Side-chain variants of an antibody Fv against L-rhamnose mutarotase

The target was L-rhamnose mutarotase from Alteromonadales, an enzyme that interconverts the anomers of L-rhamnose.

Target sequence: MLKTHCLTLELNDDDELIALYEQYHQPGSVWPEVLVSIAGSGIEHMQIYRLGTLLVMVLQVNETFSFEAKALNDKNNPKVQEWERLMERFQKVASQDGETSKWQVMKPIFDLQNH

Starting Fv: VH: EVQLVESGGGLVQPGGSLRLSCAASGFTSNHGTMNWVRQAPGKGLEWVGEINLYDPAGTTHYAESVKGRFTISRDDSKNSLYLQMNSLKTEDTAVYYCARFLLFKSKKRSEKENEDPWGQGTTVTVSS VL: DIVMTQTPLSLSVTPGQPASISCKSSQSLDLPLGRVALNWVLQKPGQSPQRLIYEASKRDSGVPDRFSGSGSGTDFTLKISRVEAEDVGVYYCMQNLFTVTFGQGTKLEIK

Backbone model:
Amino acid sequence: MLKTHCLTLELNDDDELIALYEQYHQPGSVWPEVLVSIAGSGIEHMQIYRLGTLLVMVLQVNETFSFEAKALNDKNNPKVQEWERLMERFQKVASQDGETSKWQVMKPIFDLQNH
Amino acid sequence: EVQLVESGGGLVQPGGSLRLSCAASGFTSNHGTMNWVRQAPGKGLEWVGEINLYDPAGTTHYAESVKGRFTISRDDSKNSLYLQMNSLKTEDTAVYYCARFLLFKSKKRSEKENEDPWGQGTTVTVSS
Amino acid sequence: DIVMTQTPLSLSVTPGQPASISCKSSQSLDLPLGRVALNWVLQKPGQSPQRLIYEASKRDSGVPDRFSGSGSGTDFTLKISRVEAEDVGVYYCMQNLFTVTFGQGTKLEIK
Repeated sequence: MLKTHCLTLELNDDDELIALYEQYHQPGSVWPEVLVSIAGSGIEHMQIYRLGTLLVMVLQVNETFSFEAKALNDKNNPKVQEWERLMERFQKVASQDGETSKWQVMKPIFDLQNH
Repeated sequence: EVQLVESGGGLVQPGGSLRLSCAASGFTSNHGTMNWVRQAPGKGLEWVGEINLYDPAGTTHYAESVKGRFTISRDDSKNSLYLQMNSLKTEDTAVYYCARFLLFKSKKRSEKENEDPWGQGTTVTVSS
Repeated sequence: DIVMTQTPLSLSVTPGQPASISCKSSQSLDLPLGRVALNWVLQKPGQSPQRLIYEASKRDSGVPDRFSGSGSGTDFTLKISRVEAEDVGVYYCMQNLFTVTFGQGTKLEIK
């Protein structure tokens, strides 16, 4: 049984940077090391949508996935860290508890299957 | 008229602290980064650090030589940028410039908002 | 860290003659969509730095057309077709792909 998570992030409000961000996410442009990390973390499906400066990521994960484990593995992966640092040029980053944070997990408020 | 004006430089002893200010006028920028760049006497330009302008909580990055000692912040109500310098060393002696850097110009922005202005600099001397 | 290496570090030029400055980066400065994160900055004697060239080859506003930039990847060149007395100063290449680093600077003098 796959679990669905939705996350949100805002892009810097700059048309030139937004265009570049989207280009990096095209087939052949995402770094292979990033794709390998995703595939090895229990993520079965990942999609990112944009409306204006708002991004929504939809994840479907299997039972091996945890946000904590993904974050730890990525922190120890130099290529993923380099990719994340590059992405920060495009992303509006919000501070929480005095630390920088990126993607925010959204609270689910309705699931038709529960009704 | 686009202007950046640094202030707060002076003489300070090693181990001391100093806070630099950079006041912006003639534009209100929410694009690019604001940067501190320094120049030691007779030396070249050295980047110190940056703060993102796209949001108020903006991400900062620092040169390794100042990381942990220097902190960049901004006050949008005063259109100002700050550099807090702690644990100063003699090698921090320099003229300190603030500057706005953009990665790209955009046709959707005015000429003022596409500039990379630099301030006049403020001198910091760290000496016994 | 992206290391920027300029050559020469000093240049003495007869007025009216051309000048050329090379800048090499330790990593490619190319971005998608044919963009490049390389700038040239001039600091005239007693003045603050000012940008001359952005995106490797595009002149900033008010920069005379005798200045031209070229290059991509890791190799970049700034050329002055006919050096004038007002061109004296120190020229820096500057990358802004990730953070910012400057080359060592090239001092241009009139001989």

The site comprised two helical stretches, D15 to Y24 and E82 to F90, and the adjoining loops N12 to D14 and Q91 to A94. It offered nonpolar side chains (L17, L20, L86), an acidic run (D13 to E16) and basic residues (R85, R89, K92). Binder residues are marked heavy or light and numbered sequentially along each chain; unmarked residues belong to the target.

Binding was never measured, and all structures and outcomes were computed predictions. Each trial mutated the best design so far, called the reference, and was compared with it.

1. Light Q27W replaced a CDR-L1 glutamine that only grazed E82. When the mutation was modeled, the stability of the complex was essentially unaffected. The tryptophan lay against W31 of the target, but this peripheral contact apparently added little, and the starting design remained the reference.

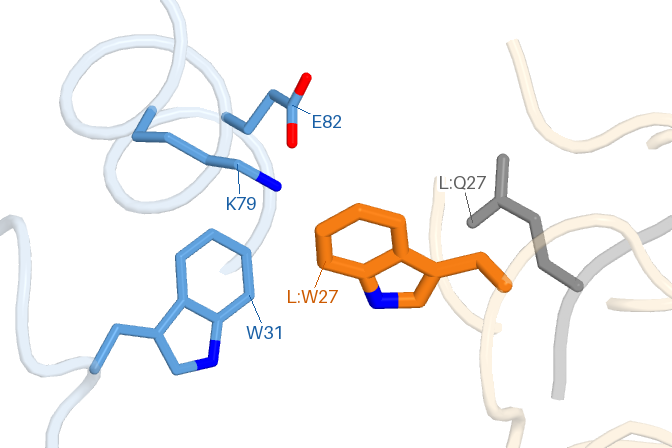
Light Q27W near W31, K79 and E82, with the old side chain gray, the new one orange and target residues blue. Here and below, any dashes link polar atoms that lie close in one sampled model; only those that persist from model to model count as bonds in the text.

2. Heavy F104K put lysine in place of a CDR-H3 phenylalanine that rested on E16, L17 and L20. For this variant, predicted association was strongly disfavored relative to the reference. No reliable pose emerged. Although E16 offered an opposite charge, the two leucines probably made a poor environment for an ammonium group.

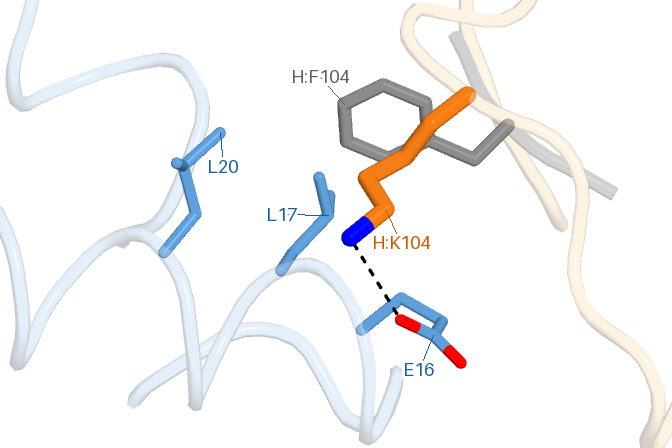
Heavy F104K with target residues E16, L17 and L20.

3. Light R35Y and light L97G altered an arginine salt-bridged to E16 and a leucine whose backbone hydrogen-bonded to R89. After these mutations, the computed affinity was much lower. The binder could not be placed with confidence. Glycine may have loosened CDR-L3, or tyrosine may have fitted poorly beside E16, but the two effects were not separated.

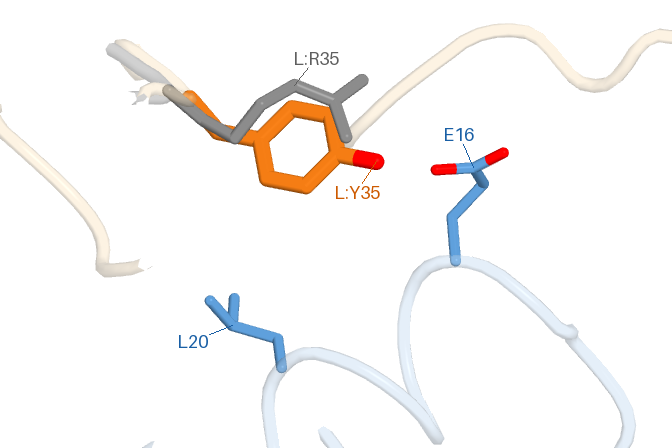
Light R35Y near E16 and L20, with the variant laid onto the reference pose.

4. Heavy Y54W was combined with heavy F104R. The CDR-H2 tyrosine had touched N12, D14 and L17 and hydrogen-bonded to D14, while the phenylalanine covered E16, L17 and L20. The pair was a large predicted loss for binding, and its geometry was uncertain. As in trial 2, a charge beside the leucines was a plausible cause, although the tryptophan may have contributed.

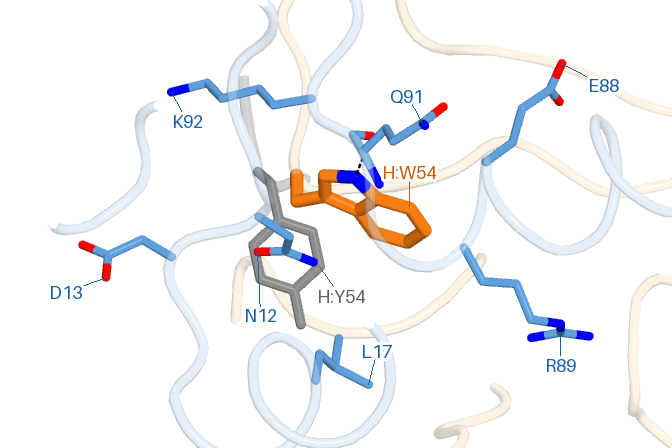
Heavy Y54W among N12, D13, L17, E88, R89, Q91 and K92.

5. Heavy F104W and light F98Y enlarged two aromatic residues, the first lying on E16, L17 and L20, the second on E82 and L86. When they were modeled, the complex was destabilized. The new contacts could not be assigned, but one or both positions may have lacked room for a larger, more polar side chain.

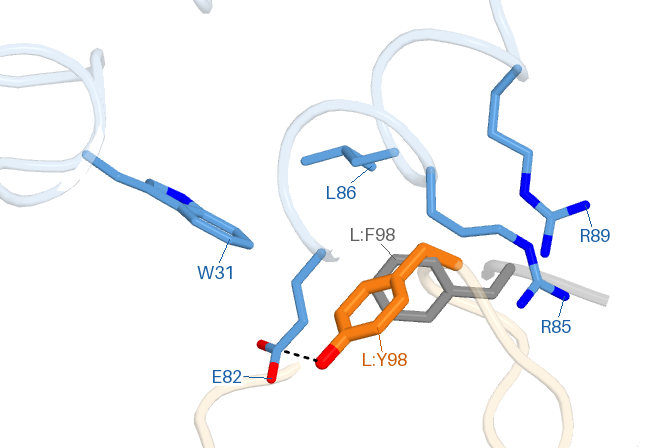
Light F98Y with target residues W31, E82, R85, L86 and R89.

6. Heavy K108H exchanged a CDR-H3 lysine that lay against D15 and formed a salt bridge with it. The variant's predicted association was on par with the reference. Histidine still touched D15, and heavy S106 gained a hydrogen bond to that aspartate, perhaps compensating for the lost ion pair.

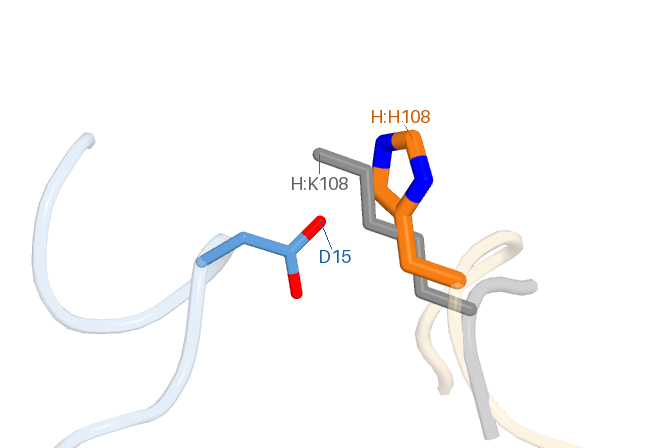
Heavy K108H beside target residue D15.

7. Heavy L103D and light P32W changed a leucine in contact with L17 and a proline seated against L20, Q23 and Y24. Afterward, the expected affinity was far lower, and no dependable arrangement was found. A carboxylate on a nonpolar surface or an indole in the space of a compact proline could each have been responsible.

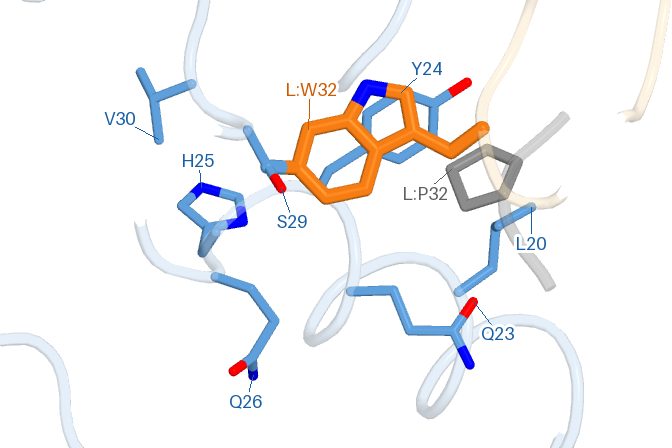
Light P32W with nearby target residues, including L20, Q23 and Y24.

8. Heavy A57D introduced an acid at a CDR-H2 alanine that just reached V93. The mutation was roughly binding-neutral in the prediction. Aspartate made only glancing contact with V93 and A94, so its charge probably stayed in solvent.

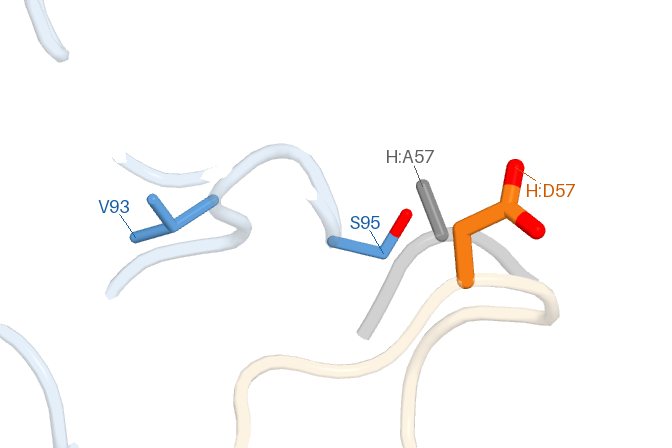
Heavy A57D near target residues V93 and S95.

9. Heavy K105R and heavy S106M replaced CDR-H3 neighbors that each brushed E16. For the binder carrying both, computed association about matched the reference. Arginine found no steady partner, methionine settled on E16 and L17, and the pose shifted. Heavy Y54 traded its D14 contacts for a hydrogen bond to the D13 backbone, and heavy H31 left D14, while heavy D55 met V93 and heavy P56 met K92. These gains and losses appeared to cancel.

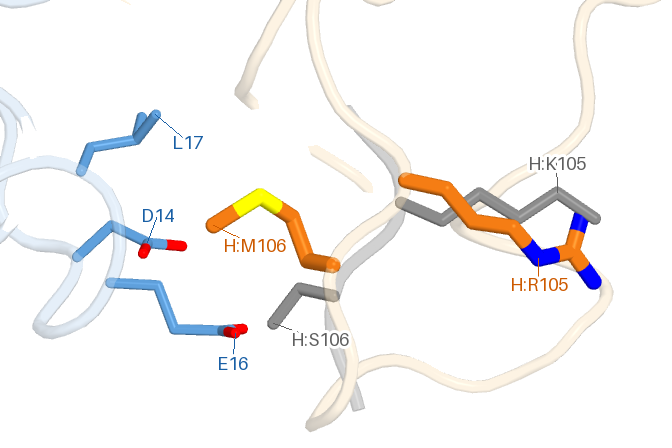
Heavy S106M and K105R near D14, E16 and L17, with the reference laid onto the variant's pose.

10. Heavy L103V shortened the leucine touching L17, and light L97N made a polar residue of the leucine whose backbone bonded to R89. After the two mutations, predicted affinity was lower. The pose was unresolved; a reduction in nonpolar surface at either position was a possible explanation.

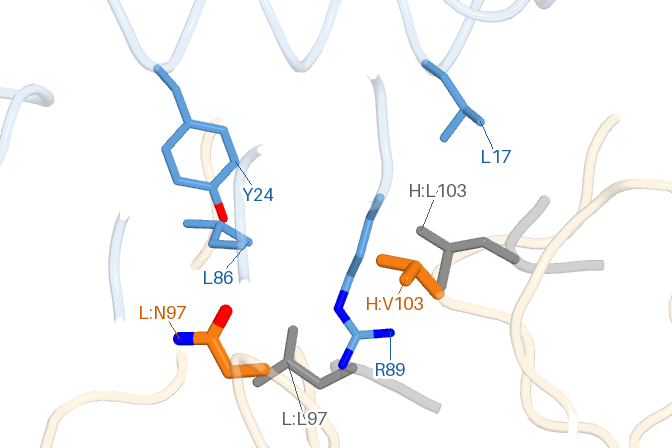
Light L97N and heavy L103V with L17, Y24, L86 and R89.

11. Heavy Y54R and light F98P removed the aromatic rings that met N12, D14 and L17 on one side and E82 and L86 on the other. Together they were predicted to be about binding-neutral. Arginine hydrogen-bonded to N12 and the backbones of E88 and Q91, while proline lay on R85 and bonded to R89 through its backbone. Light L97 gained contact with L86 and R89, and heavy H31 lost D14. The replacement contacts seemingly made up for the rings.

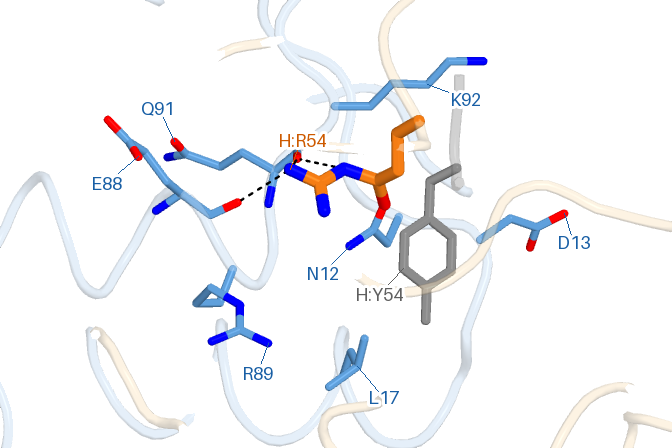
Heavy Y54R among N12, D13, L17, E88, R89, Q91 and K92.

12. Heavy A57G and light L33W changed the alanine at the edge of V93 and a leucine resting on A19 and Q23. When the pair was modeled, the complex was less stable, with no trustworthy pose. Tryptophan may have crowded the helix, or glycine may have made CDR-H2 too flexible. The starting design was still the reference.

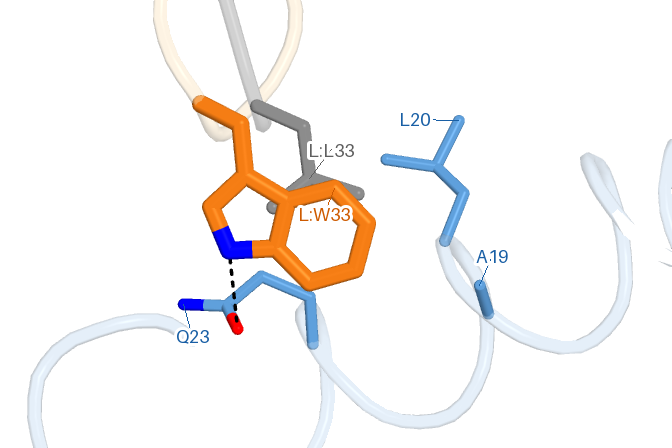
Light L33W beside target residues A19, L20 and Q23.

13. Heavy R109Y replaced a CDR-H3 arginine that formed a salt bridge with D14. Predicted association was strongly favored over the reference, and the variant took its place. The tyrosine itself made no lasting target contact. Heavy H31 and Y54 lost their contacts with D14, whereas heavy D55 gained V93, heavy P56 gained K92, and heavy A57 formed a backbone-to-backbone hydrogen bond with V93. The benefit was probably indirect, with CDR-H2 settling against this target loop once the arginine was gone.

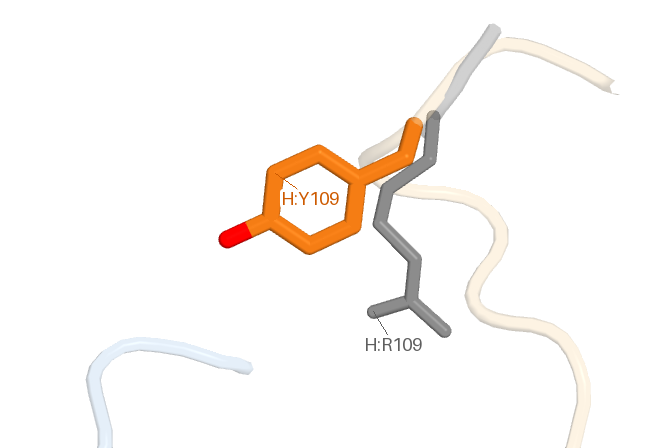
Heavy R109Y, with the earlier binder laid onto the variant's pose and no target residue close enough to draw.

14. Heavy L103K placed lysine at a leucine that, in the new reference, lay against R89. The mutation was a large computed loss for binding. No credible pose was obtained, but lysine presumably gave up nonpolar packing while bringing a positive charge near the arginine. This agreed with trials 7 and 10, where variants lacking this leucine also fared worse.

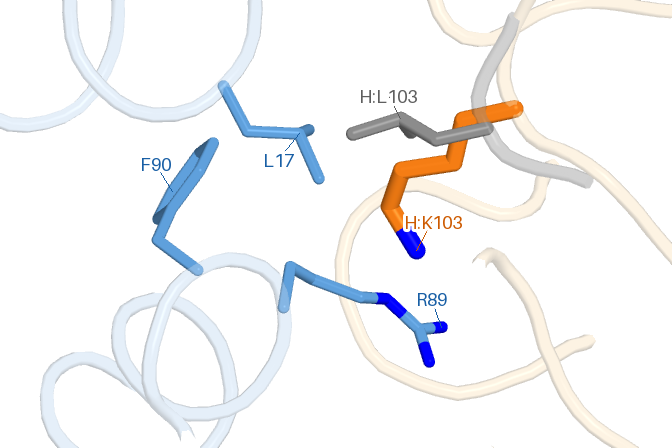
Heavy L103K near L17, R89 and F90, with the variant laid onto the reference pose.

15. Heavy S29L and light R35K changed a CDR-H1 serine without a steady target partner and an arginine that paired with E16 and touched L20. After these mutations, predicted affinity was higher, and both were carried forward. Leucine remained off the interface, and lysine kept L20 but lost the salt bridge. Heavy Y54 gained contact with L17, while heavy D55 and A57 lost hydrogen bonds to the V93 backbone. These contacts did not readily explain the gain.

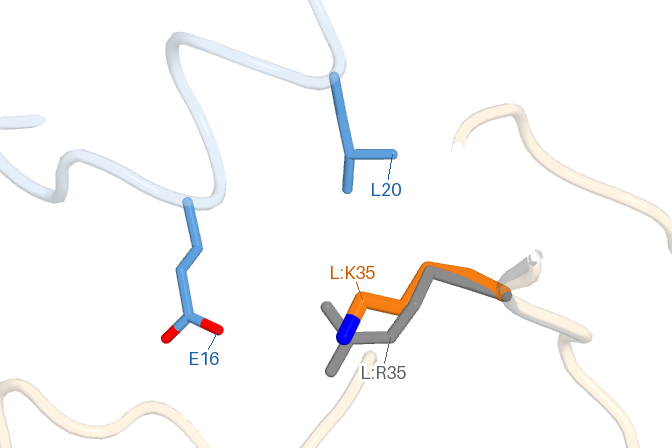
Light R35K with target residues E16 and L20.

16. Heavy F104V and heavy S106N replaced the phenylalanine on E16, L17 and L20 and a serine then hydrogen-bonded to D14 and E16. The pair was a predicted gain for binding and entered the reference. Valine retained L20, and asparagine hydrogen-bonded to D14 and D15 while lying against E16. Heavy N52 gained bonds to N12 and the Q91 backbone, and heavy Y54 met D13; heavy K107 lost its hold on E16, and heavy K108 its bond to D13. A smaller nonpolar residue may have let the polar groups seat better, though neither mutation was tested alone.

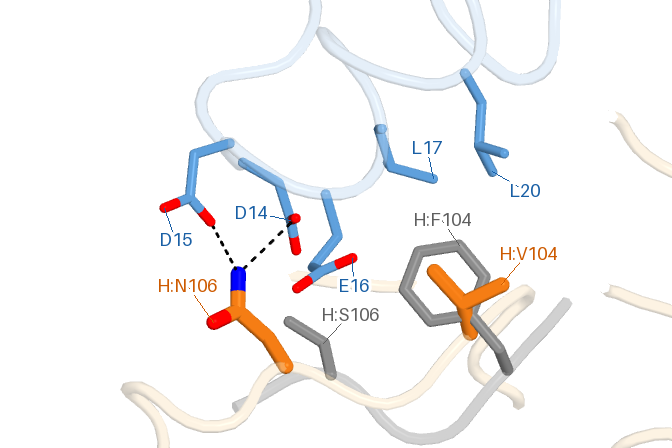
Heavy F104V and S106N with D14, D15, E16, L17 and L20.

17. Heavy K105Y and light T99D altered a lysine that skimmed E16 and a threonine whose backbone bonded to R89. When they were modeled, the complex was about as stable as before, and the reference was kept. Tyrosine stayed marginal, while aspartate formed a salt bridge with R85. Light K35 paired with E16, light Q27 bonded to E82, and heavy H61 met E88. The cost of desolvating the polar groups may have offset their new interactions.

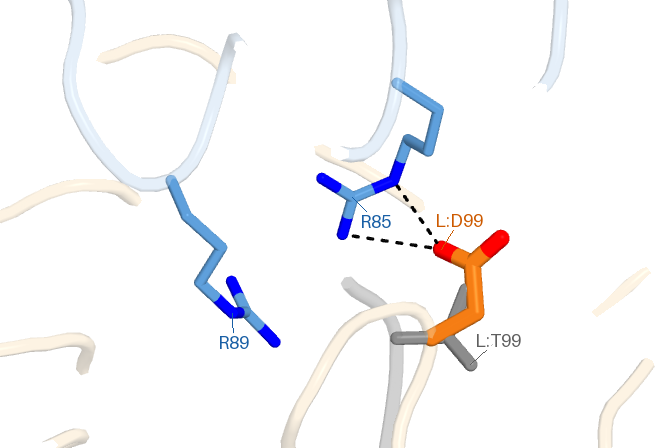
Light T99D beside target residues R85 and R89.

The best design was the variant from trial 16, carrying heavy S29L, F104V, S106N and R109Y with light R35K. Its predicted binding was far better than that of the start, and its interface was modeled with confidence.

Final Fv: VH: EVQLVESGGGLVQPGGSLRLSCAASGFTLNHGTMNWVRQAPGKGLEWVGEINLYDPAGTTHYAESVKGRFTISRDDSKNSLYLQMNSLKTEDTAVYYCARFLLVKNKKYSEKENEDPWGQGTTVTVSS VL: DIVMTQTPLSLSVTPGQPASISCKSSQSLDLPLGKVALNWVLQKPGQSPQRLIYEASKRDSGVPDRFSGSGSGTDFTLKISRVEAEDVGVYYCMQNLFTVTFGQGTKLEIK

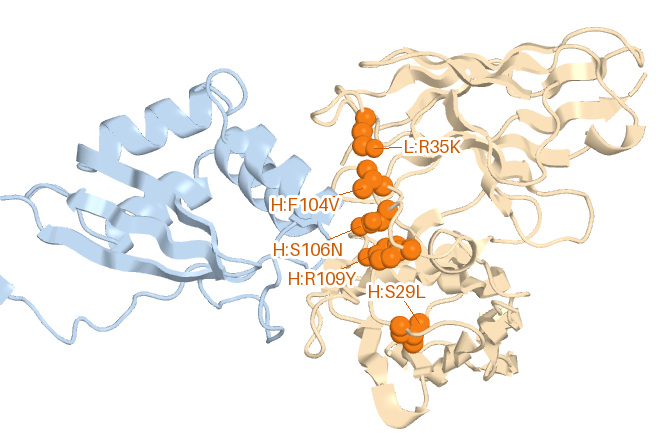
The whole final complex, with the target pale blue, the binder pale orange and side chains that differ from the start as orange spheres.

Against this target, the predictions favored nonpolar side chains of moderate size across the two helices. Heavy L103 lay on L17, R89 and F90, and heavy V104 on L20, where an aromatic ring was not required. Light L31, P32 and L33 together covered A19, L20, Q23 and Y24, and light L97 and F98 met L86.

Polar groups surrounded this center. The backbone of light N96, L97 and T99 held R89, heavy E50 paired with R85 and R89, and heavy H61 bonded to R85 and E88. Heavy N52, D55 and T59 engaged the loop from Q91 to V93. The acidic run was served by heavy K108 and the neutral hydrogen-bonding residues heavy Y54, N106 and Y109, the last of which reached D14 in the final model. Tyrosine over arginine at heavy 109 was the clearest single gain.

The predictions disfavored charge at heavy 103 and 104. Less certainly, since the evidence came from paired mutations, they also disfavored tryptophan at heavy 104, light 32 or light 33, and loss of the leucine at light 97. Salt bridges at the rim were a poor guide: variants that lost one could improve, and the variant that added them was predicted to bind no better.